A binder for this phage tail assembly protein from Moraxellaceae faces a mixed chemical problem: it has to cover a hydrophobic patch between helices while accommodating the charged side chains and exposed loop backbone around it. Here the binder is a nanobody, numbered sequentially along its chain rather than by an antibody scheme. All structures are predicted, and all outcomes are computed from their interfaces rather than measured.

Target sequence: MSNQNQNTANPTHLVAEQLNTHTMIVLKFPIKNGLGETVSELKMRRAKVGDLRTVGQMKNEMEQELALFACLTGLVPEDLDLLDTADYKQIQDTFRKFSE

Starting nanobody: QVQLVESGGGLVQPGGSLRLSCAASGFSDSLFSNNAMGWFRQAPGQGLEAVAAINSDGSSTYYADSVKGRFTISRDNSKNTLYLQMNSLRAEDTAVYYCAAIFSLPGGHDFWPIYWGQGTLVTVSS

The two are predicted to dock like this:
Amino acid sequence: MSNQNQNTANPTHLVAEQLNTHTMIVLKFPIKNGLGETVSELKMRRAKVGDLRTVGQMKNEMEQELALFACLTGLVPEDLDLLDTADYKQIQDTFRKFSE
Amino acid sequence: QVQLVESGGGLVQPGGSLRLSCAASGFSDSLFSNNAMGWFRQAPGQGLEAVAAINSDGSSTYYADSVKGRFTISRDNSKNTLYLQMNSLRAEDTAVYYCAAIFSLPGGHDFWPIYWGQGTLVTVSS
């Protein structure tokens, strides 16, 4: 997210606020979810410390990561298993950017 | 309630050794053994520095460059205890050392502390 802007009050301010609550991820390799729907993009919300504490209850780091990303993207874990590894990497990279 | 309690700090001469321990209590069930753990330190007037981290089963570790070869992180999940063996101590290792449970991503560099201990002071001085 760059600083600023910009010139005059306009609808862009409202759009920027919506974008700050979610990041859109366009899948390179769309999947079909358990309902048969084609998923070509994900909306990923920012994580809170409470999310991290909640998934810390899972048995190991891999399960914690999968549970967190399912929670943040709204996918069920089974659908995460369908993602191409390049798309899964996009989710990981997006999460890393939340800490910037 | 979750508690992480560090011990083993103290005064030591340069070149000496100390072993820090961090005992976890009040964690629900297997919370200690489910989580990566780390040691962090803060020297007077300085920011917080990640010193070392270890994943939940102990198979992967991270060390800051300033401590590689001198410090060893380990854990004993049967005792819910994290350790830091500090050898060849230097004056610049003087700091308060904190134990933390952490969330981490692969690559060993990204650590998000989620529970903290209260700290134990290590002073390295002649």

In the starting model, the nanobody's CDR3 loop sets Phe103, Leu105, Trp112 and Ile114 against the patch around target Leu52 and Phe95. CDR1 hydrogen-bonds to the target backbone from Gly56 to Met58, and CDR2 meets target Glu61. Each round mutates the running best, initially this design, and only improvements are carried forward.

Does A36N/W112Y leave the target bound more firmly than the starting design does? No, less firmly, by prediction. Binder Trp112 lies against target Leu52 and Phe95 and hydrogen-bonds to Ser99, while Ala36 in CDR1 just grazes target Glu61. The variant cannot be placed reliably, so its contacts are unknown. Either the smaller ring or the larger CDR1 side chain could be responsible.

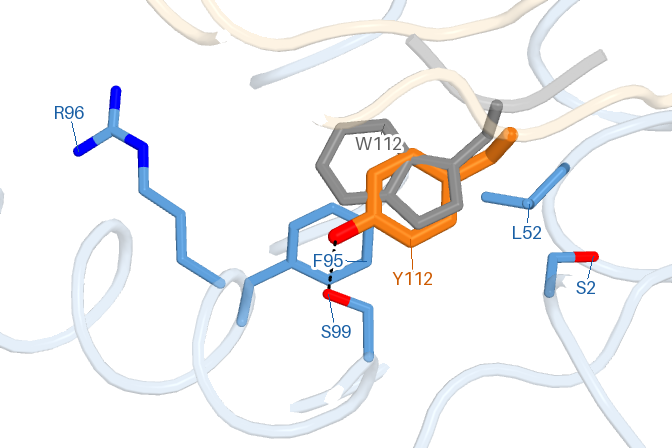
W112Y near target Leu52, Phe95, Arg96 and Ser99, with the old side chain gray, the new one orange and target residues blue. These views use one predicted model apiece and draw its polar contacts as dashes; the description keeps to bonds found in a majority of the models.

Would L31F/S56D help or hurt the interaction with the target? It is predicted to hurt. Leu31 in CDR1 rests on target Gln57, and Ser56 in CDR2 hydrogen-bonds to target Glu61. No dependable arrangement emerges for the variant. An aspartate beside that glutamate would plausibly be repelled, though the bulkier phenylalanine may contribute.

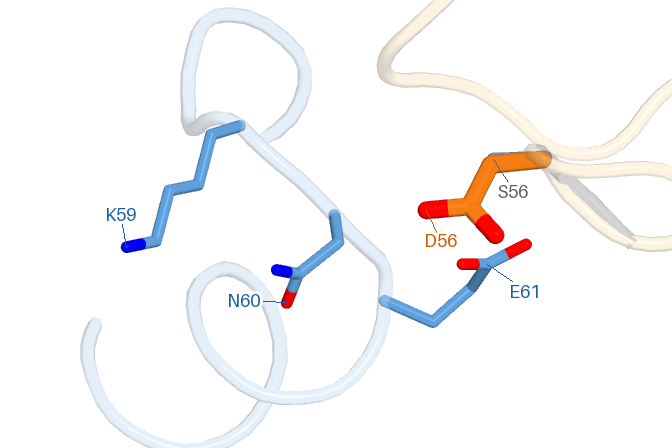
S56D laid onto the earlier pose, beside target Lys59, Asn60 and Glu61.

How would you characterise the impact of N35D/S104Y on the bound state? The modelled complex is strongly destabilised. Binder Asn35 sits against target Gly56 and hydrogen-bonds to its backbone, whereas binder Ser104 has no consistent partner. The variant's placement is uncertain, but aspartate lacks the amide's hydrogen-bond donor, and tyrosine might crowd CDR3.

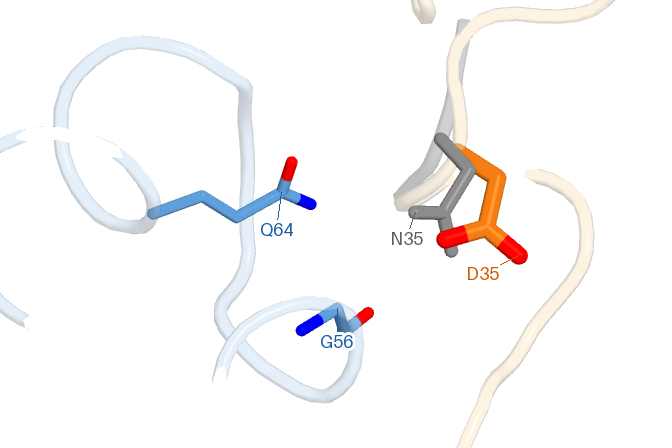
N35D superimposed on the earlier pose, with target Gly56 and Gln64.

Is the target held more firmly with S104T? Yes, more firmly in the prediction, and this becomes the running best. Where serine has no lasting contact, binder Thr104 brushes target Glu61. So faint a contact hardly explains the gain. Perhaps the branched side chain steadies CDR3 between its hydrophobic neighbours, Phe103 and Leu105.

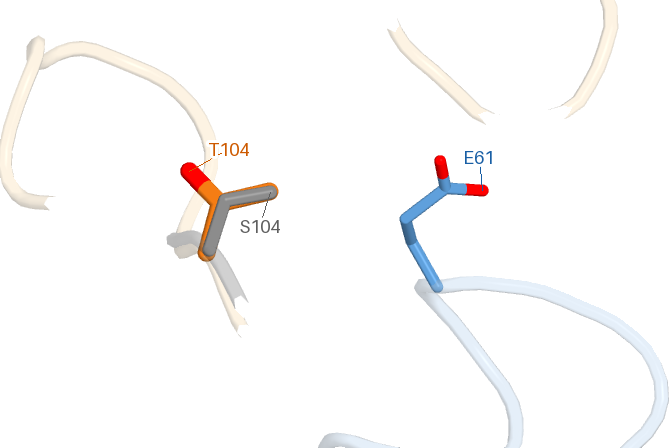
S104T beside target Glu61.

Would D29S/W112R help or hurt binding? It hurts predicted binding badly. Asp29 in CDR1 has no regular contact to lose, but binder Trp112 covers target Leu52 and Phe95. The variant finds no convincing position. Putting a charge on that hydrophobic surface, near the like charge of target Arg96, seems the likelier cause, although the mutations are not separated.

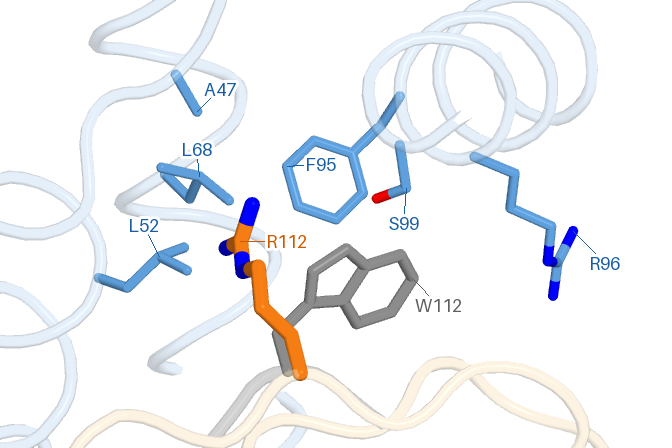
W112R laid onto the earlier pose, among target Leu52, Leu68, Phe95, Arg96 and Ser99.

What does F103I/D110Q/I114D do to the bound state? It greatly destabilises the computed complex, leaving no trustworthy pose. In the running best, binder Phe103 nestles among target Leu52, Val55, Gln64, Glu65, Leu68 and Phe95. Binder Asp110 forms a salt bridge with target Arg96, and binder Ile114 lies against target Leu52 and Arg53. Losing the ring, losing the charge pair or putting a carboxylate against leucine could each be costly.

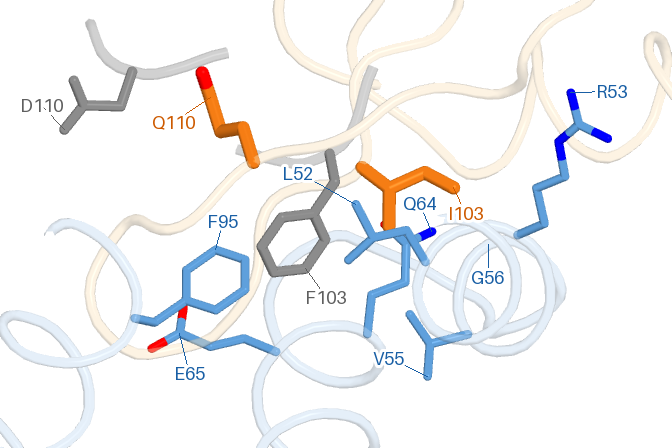
F103I/D110Q overlaid on the earlier pose, with target Leu52, Val55, Gln64, Glu65 and Phe95.

Does P106Q/W112Y give a firmer hold than the running best? Yes, the predicted hold is firmer, and both mutations join Thr104. Binder Pro106 makes a backbone hydrogen bond with target Arg96; Gln106 instead makes backbone hydrogen bonds with target Glu65 and Gln92 and leans on Glu65. Binder Leu105 also reaches target Phe69. Binder Tyr112 keeps target Phe95 but gives up Leu52 and Ser99. Since W112Y also appears in the unfavourable first round, a loop freed from proline's constraint is a tempting explanation, though neither mutation is tested alone.

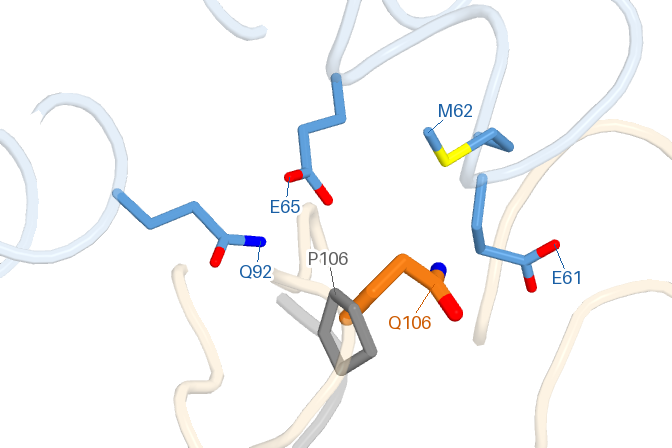
P106Q with target Glu61, Met62, Glu65 and Gln92.

Would N34Q/F103L help or hurt the interaction? It hurts considerably in the model. Binder Gln34 still lies against target Met58 and Lys59, but loses asparagine's hydrogen bonds to the backbone of Gln57 and Met58. Binder Leu103 retains only target Leu68 from the phenylalanine's pocket, and binder Asn35 stops packing against target Gly56. Both mutations look conservative, yet a longer amide may overshoot its partners and leucine may underfill the pocket.

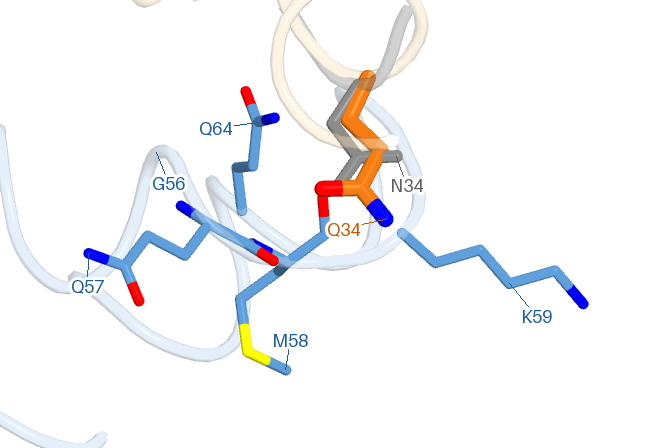
N34Q beside target Gly56, Gln57, Met58, Lys59 and Gln64.

How does N35T/L105D/D110E affect the bound state? It is predicted to be severely destabilised, and the new contacts cannot be read with confidence. Binder Leu105 sits among target Glu65, Phe69, Phe95 and Arg96, where aspartate would probably be partly buried beside another acid. Threonine may also miss the bond from binder Asn35 to target Gly56, and glutamate changes the reach of the salt bridge to target Arg96.

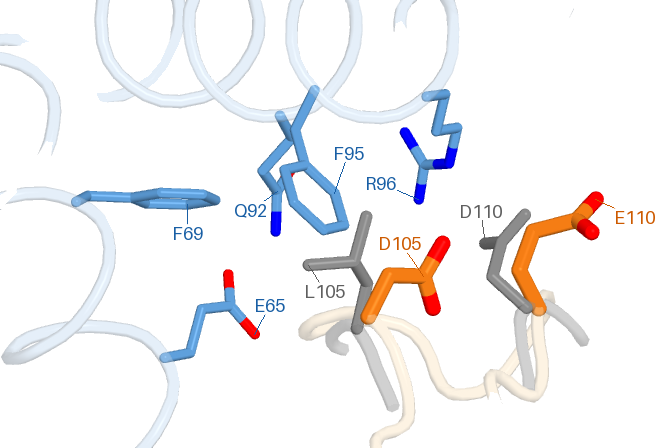
L105D/D110E laid onto the earlier pose, with target Glu65, Phe69, Gln92, Phe95 and Arg96.

Does A36S/D110P leave the target more firmly bound? No, less firmly, as computed. Binder Ser36 turns alanine's packing against target Glu61 into a hydrogen bond, and binder Tyr112 gains one to target Ser99. However, binder Pro110 only skims Ser99 and forfeits the salt bridge to target Arg96, while binder Gln106 loses its packing on target Glu65 and its bond to Gln92. The new hydrogen bonds apparently do not repay these losses.

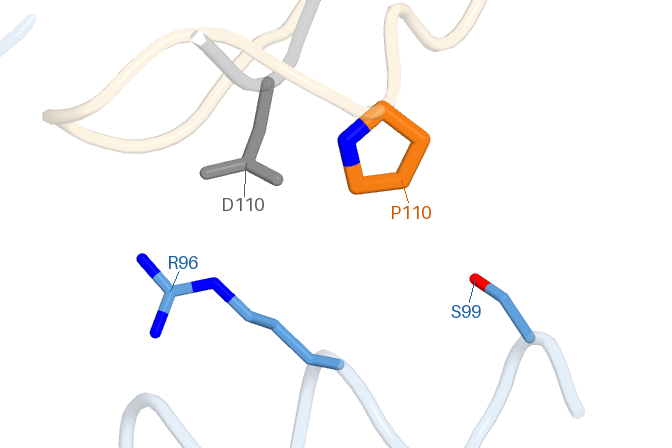
D110P near target Arg96 and Ser99.

Would Y112V help or hurt? It hurts the predicted interaction. Binder Tyr112 rests against target Phe95, whereas valine contacts target Leu52 instead. This lone mutation suggests that hydrophobicity is not enough here: an aromatic ring, whether tyrosine or tryptophan, offers a reach and a broad face toward Phe95 that valine lacks.

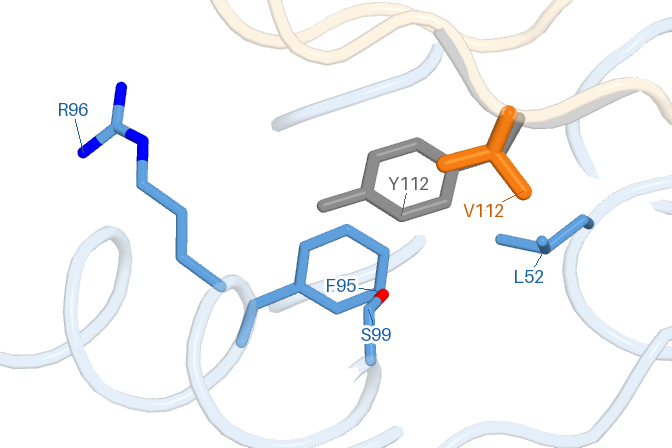
Y112V with target Leu52, Phe95, Arg96 and Ser99.

What is the impact of L31I/G108P on the bound state? The model has it destabilised. Binder Leu31 grazes target Gly56 and Gln57, and isoleucine grazes only Gln57. Binder position 108 stays in marginal contact with target Arg96. These contacts explain little, though proline might restrict a CDR3 shape that glycine allows.

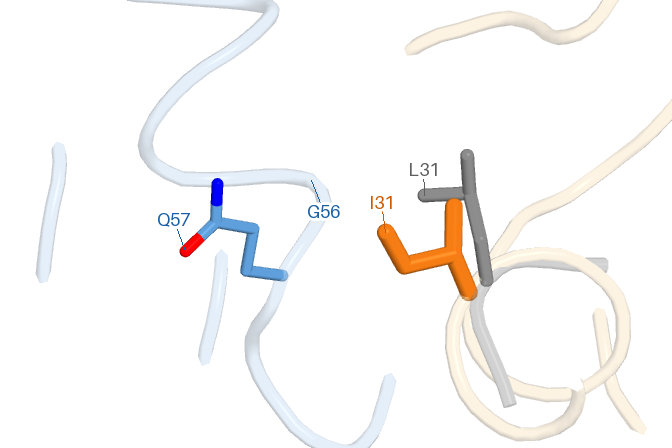
L31I beside target Gly56 and Gln57.

Is the target bound more firmly after D29G/N55S/I114Y? Yes, firmer binding is predicted, and all three mutations are carried forward. Binder position 29 remains without a stable partner, and binder position 55 still only brushes target Glu61. Like isoleucine, binder Tyr114 lies against target Leu52 and Arg53 and makes a backbone hydrogen bond with Arg53, while binder Phe103 loses its packing on target Val55. The contacts show no obvious gain. A flat ring may suit the arginine better, but this round cannot assign the credit.

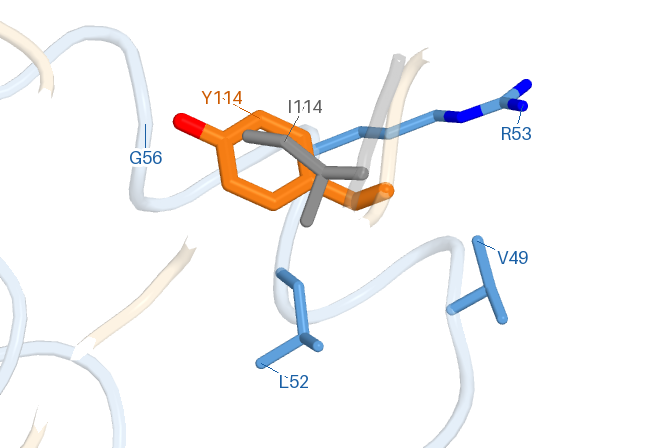
I114Y with target Val49, Leu52, Arg53 and Gly56.

Would S55N/Y114L help or hurt the interaction? It is expected to hurt a great deal. Restoring binder Asn55 leaves the faint contact with target Glu61 as it is. Binder Leu114 keeps target Leu52 and the backbone bond to Arg53, but no longer packs against that arginine. Binder Phe103 regains target Val55, while binder Asn35 loses its packing on target Gly56. The contacts point more toward the leucine than the asparagine.

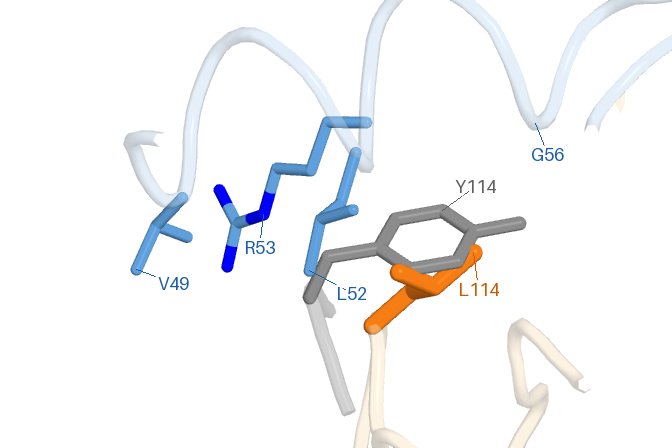
Y114L near target Val49, Leu52, Arg53 and Gly56.

How would you describe the effect of Q106V/Y114I on the bound state? The computed complex is destabilised. Binder Val106 keeps target Met62 and the backbone bond with Glu65, but trades packing on Glu65 for Glu61 and loses the bond with Gln92. Binder Ile114 has the same partners as tyrosine. Again, binder Phe103 recovers target Val55 and binder Asn35 loses packing on target Gly56. Either mutation could account for the decline.

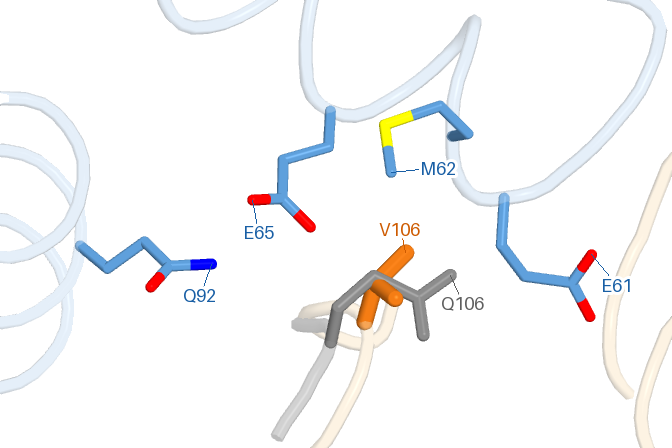
Q106V among target Glu61, Met62, Glu65 and Gln92.

Does F103V hold the target more firmly than the running best does? No, less firmly, according to the prediction. Binder Phe103 spans target Leu52, Gln64, Glu65, Leu68 and Phe95, while valine reaches only Leu52. Binder Tyr112 picks up target Ser99, and binder Asn35 loses its packing on target Gly56. With only one mutation present, an underfilled pocket is the natural inference.

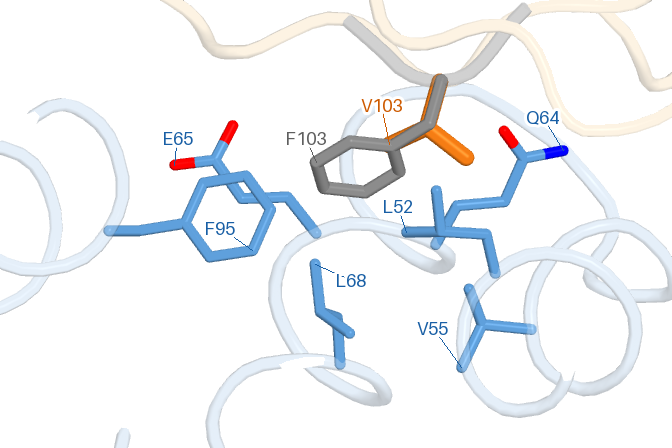
F103V among target Leu52, Val55, Gln64, Glu65, Leu68 and Phe95.

Would Y114L on its own help or hurt? It sharply hurts modelled binding. Packing against target Arg53 disappears while the backbone bond survives, with the same shifts at binder Phe103 and Asn35 as under S55N/Y114L. Leucine is therefore sufficient for a large loss even with binder Ser55 retained. Tyrosine and isoleucine both lie against Arg53, which suggests that this contact matters and depends on side-chain shape.

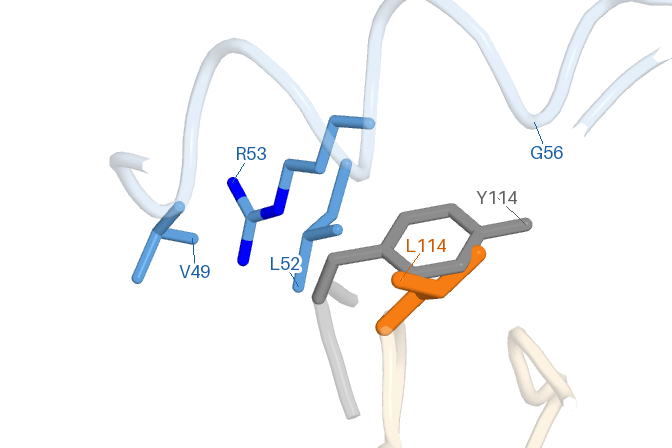
Y114L with target Val49, Leu52, Arg53 and Gly56.

What does N34V/N35W/G108I do to the bound state? It is heavily destabilised in the prediction, with no credible pose. The binder's CDR1 asparagines hydrogen-bond to the target backbone from Gly56 to Met58. Valine's side chain cannot do this, and tryptophan is probably too bulky to fit. Replacing binder Gly108, which hardly meets target Arg96, may also strain CDR3.

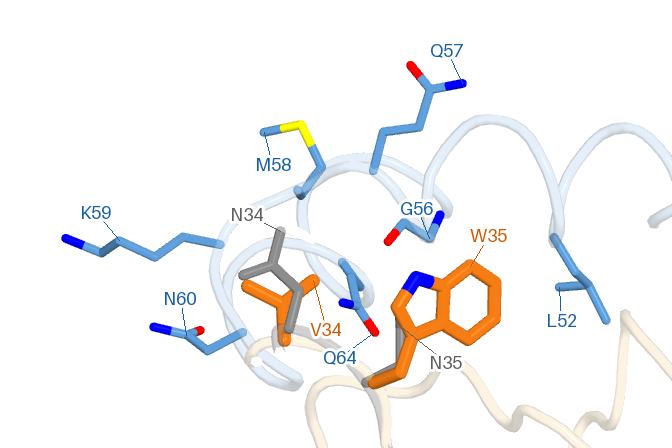
N34V/N35W laid onto the earlier pose, with target Gly56, Gln57, Met58, Lys59 and Gln64.

The overall best design comes from the D29G/N55S/I114Y round and carries D29G/N55S/S104T/P106Q/W112Y/I114Y in all. It is predicted to bind far better than the start, and its interface is modelled with confidence.

Final nanobody: QVQLVESGGGLVQPGGSLRLSCAASGFSGSLFSNNAMGWFRQAPGQGLEAVAAISSDGSSTYYADSVKGRFTISRDNSKNTLYLQMNSLRAEDTAVYYCAAIFTLQGGHDFYPYYWGQGTLVTVSS

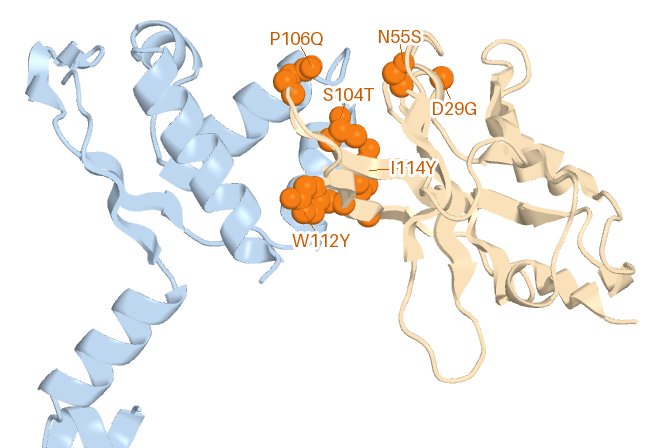
The whole final complex, with the target pale blue, the binder pale orange and side chains that differ from the start as orange spheres.

The predictions favour a hydrophobic CDR3 with specific shapes: Phe103 in the pocket lined by target Leu52, Leu68 and Phe95, Leu105 against target Phe69 and Phe95, an aromatic residue at 112 against target Phe95, and Tyr114 along target Leu52 and Arg53. Within that loop they also prefer threonine to serine at 104. Binder Gln106, which meets target Met62, Glu65 and Gln92, is supported only in combination with another mutation, and the separate value of binder Gly29 and Ser55 is unknown.

Around this core, the predictions favour keeping short polar side chains: binder Asn34 and Asn35 on the target backbone, binder Ser56 at target Glu61, and binder Asp110 paired with target Arg96. The clearest things to avoid are valine at binder positions 103 and 112 and leucine at 114. With less certainty, because the mutations come in groups, the predictions also disfavour charges in the hydrophobic core, an acid facing target Glu61, proline at binder position 108 or 110, and replacement of the CDR1 asparagines.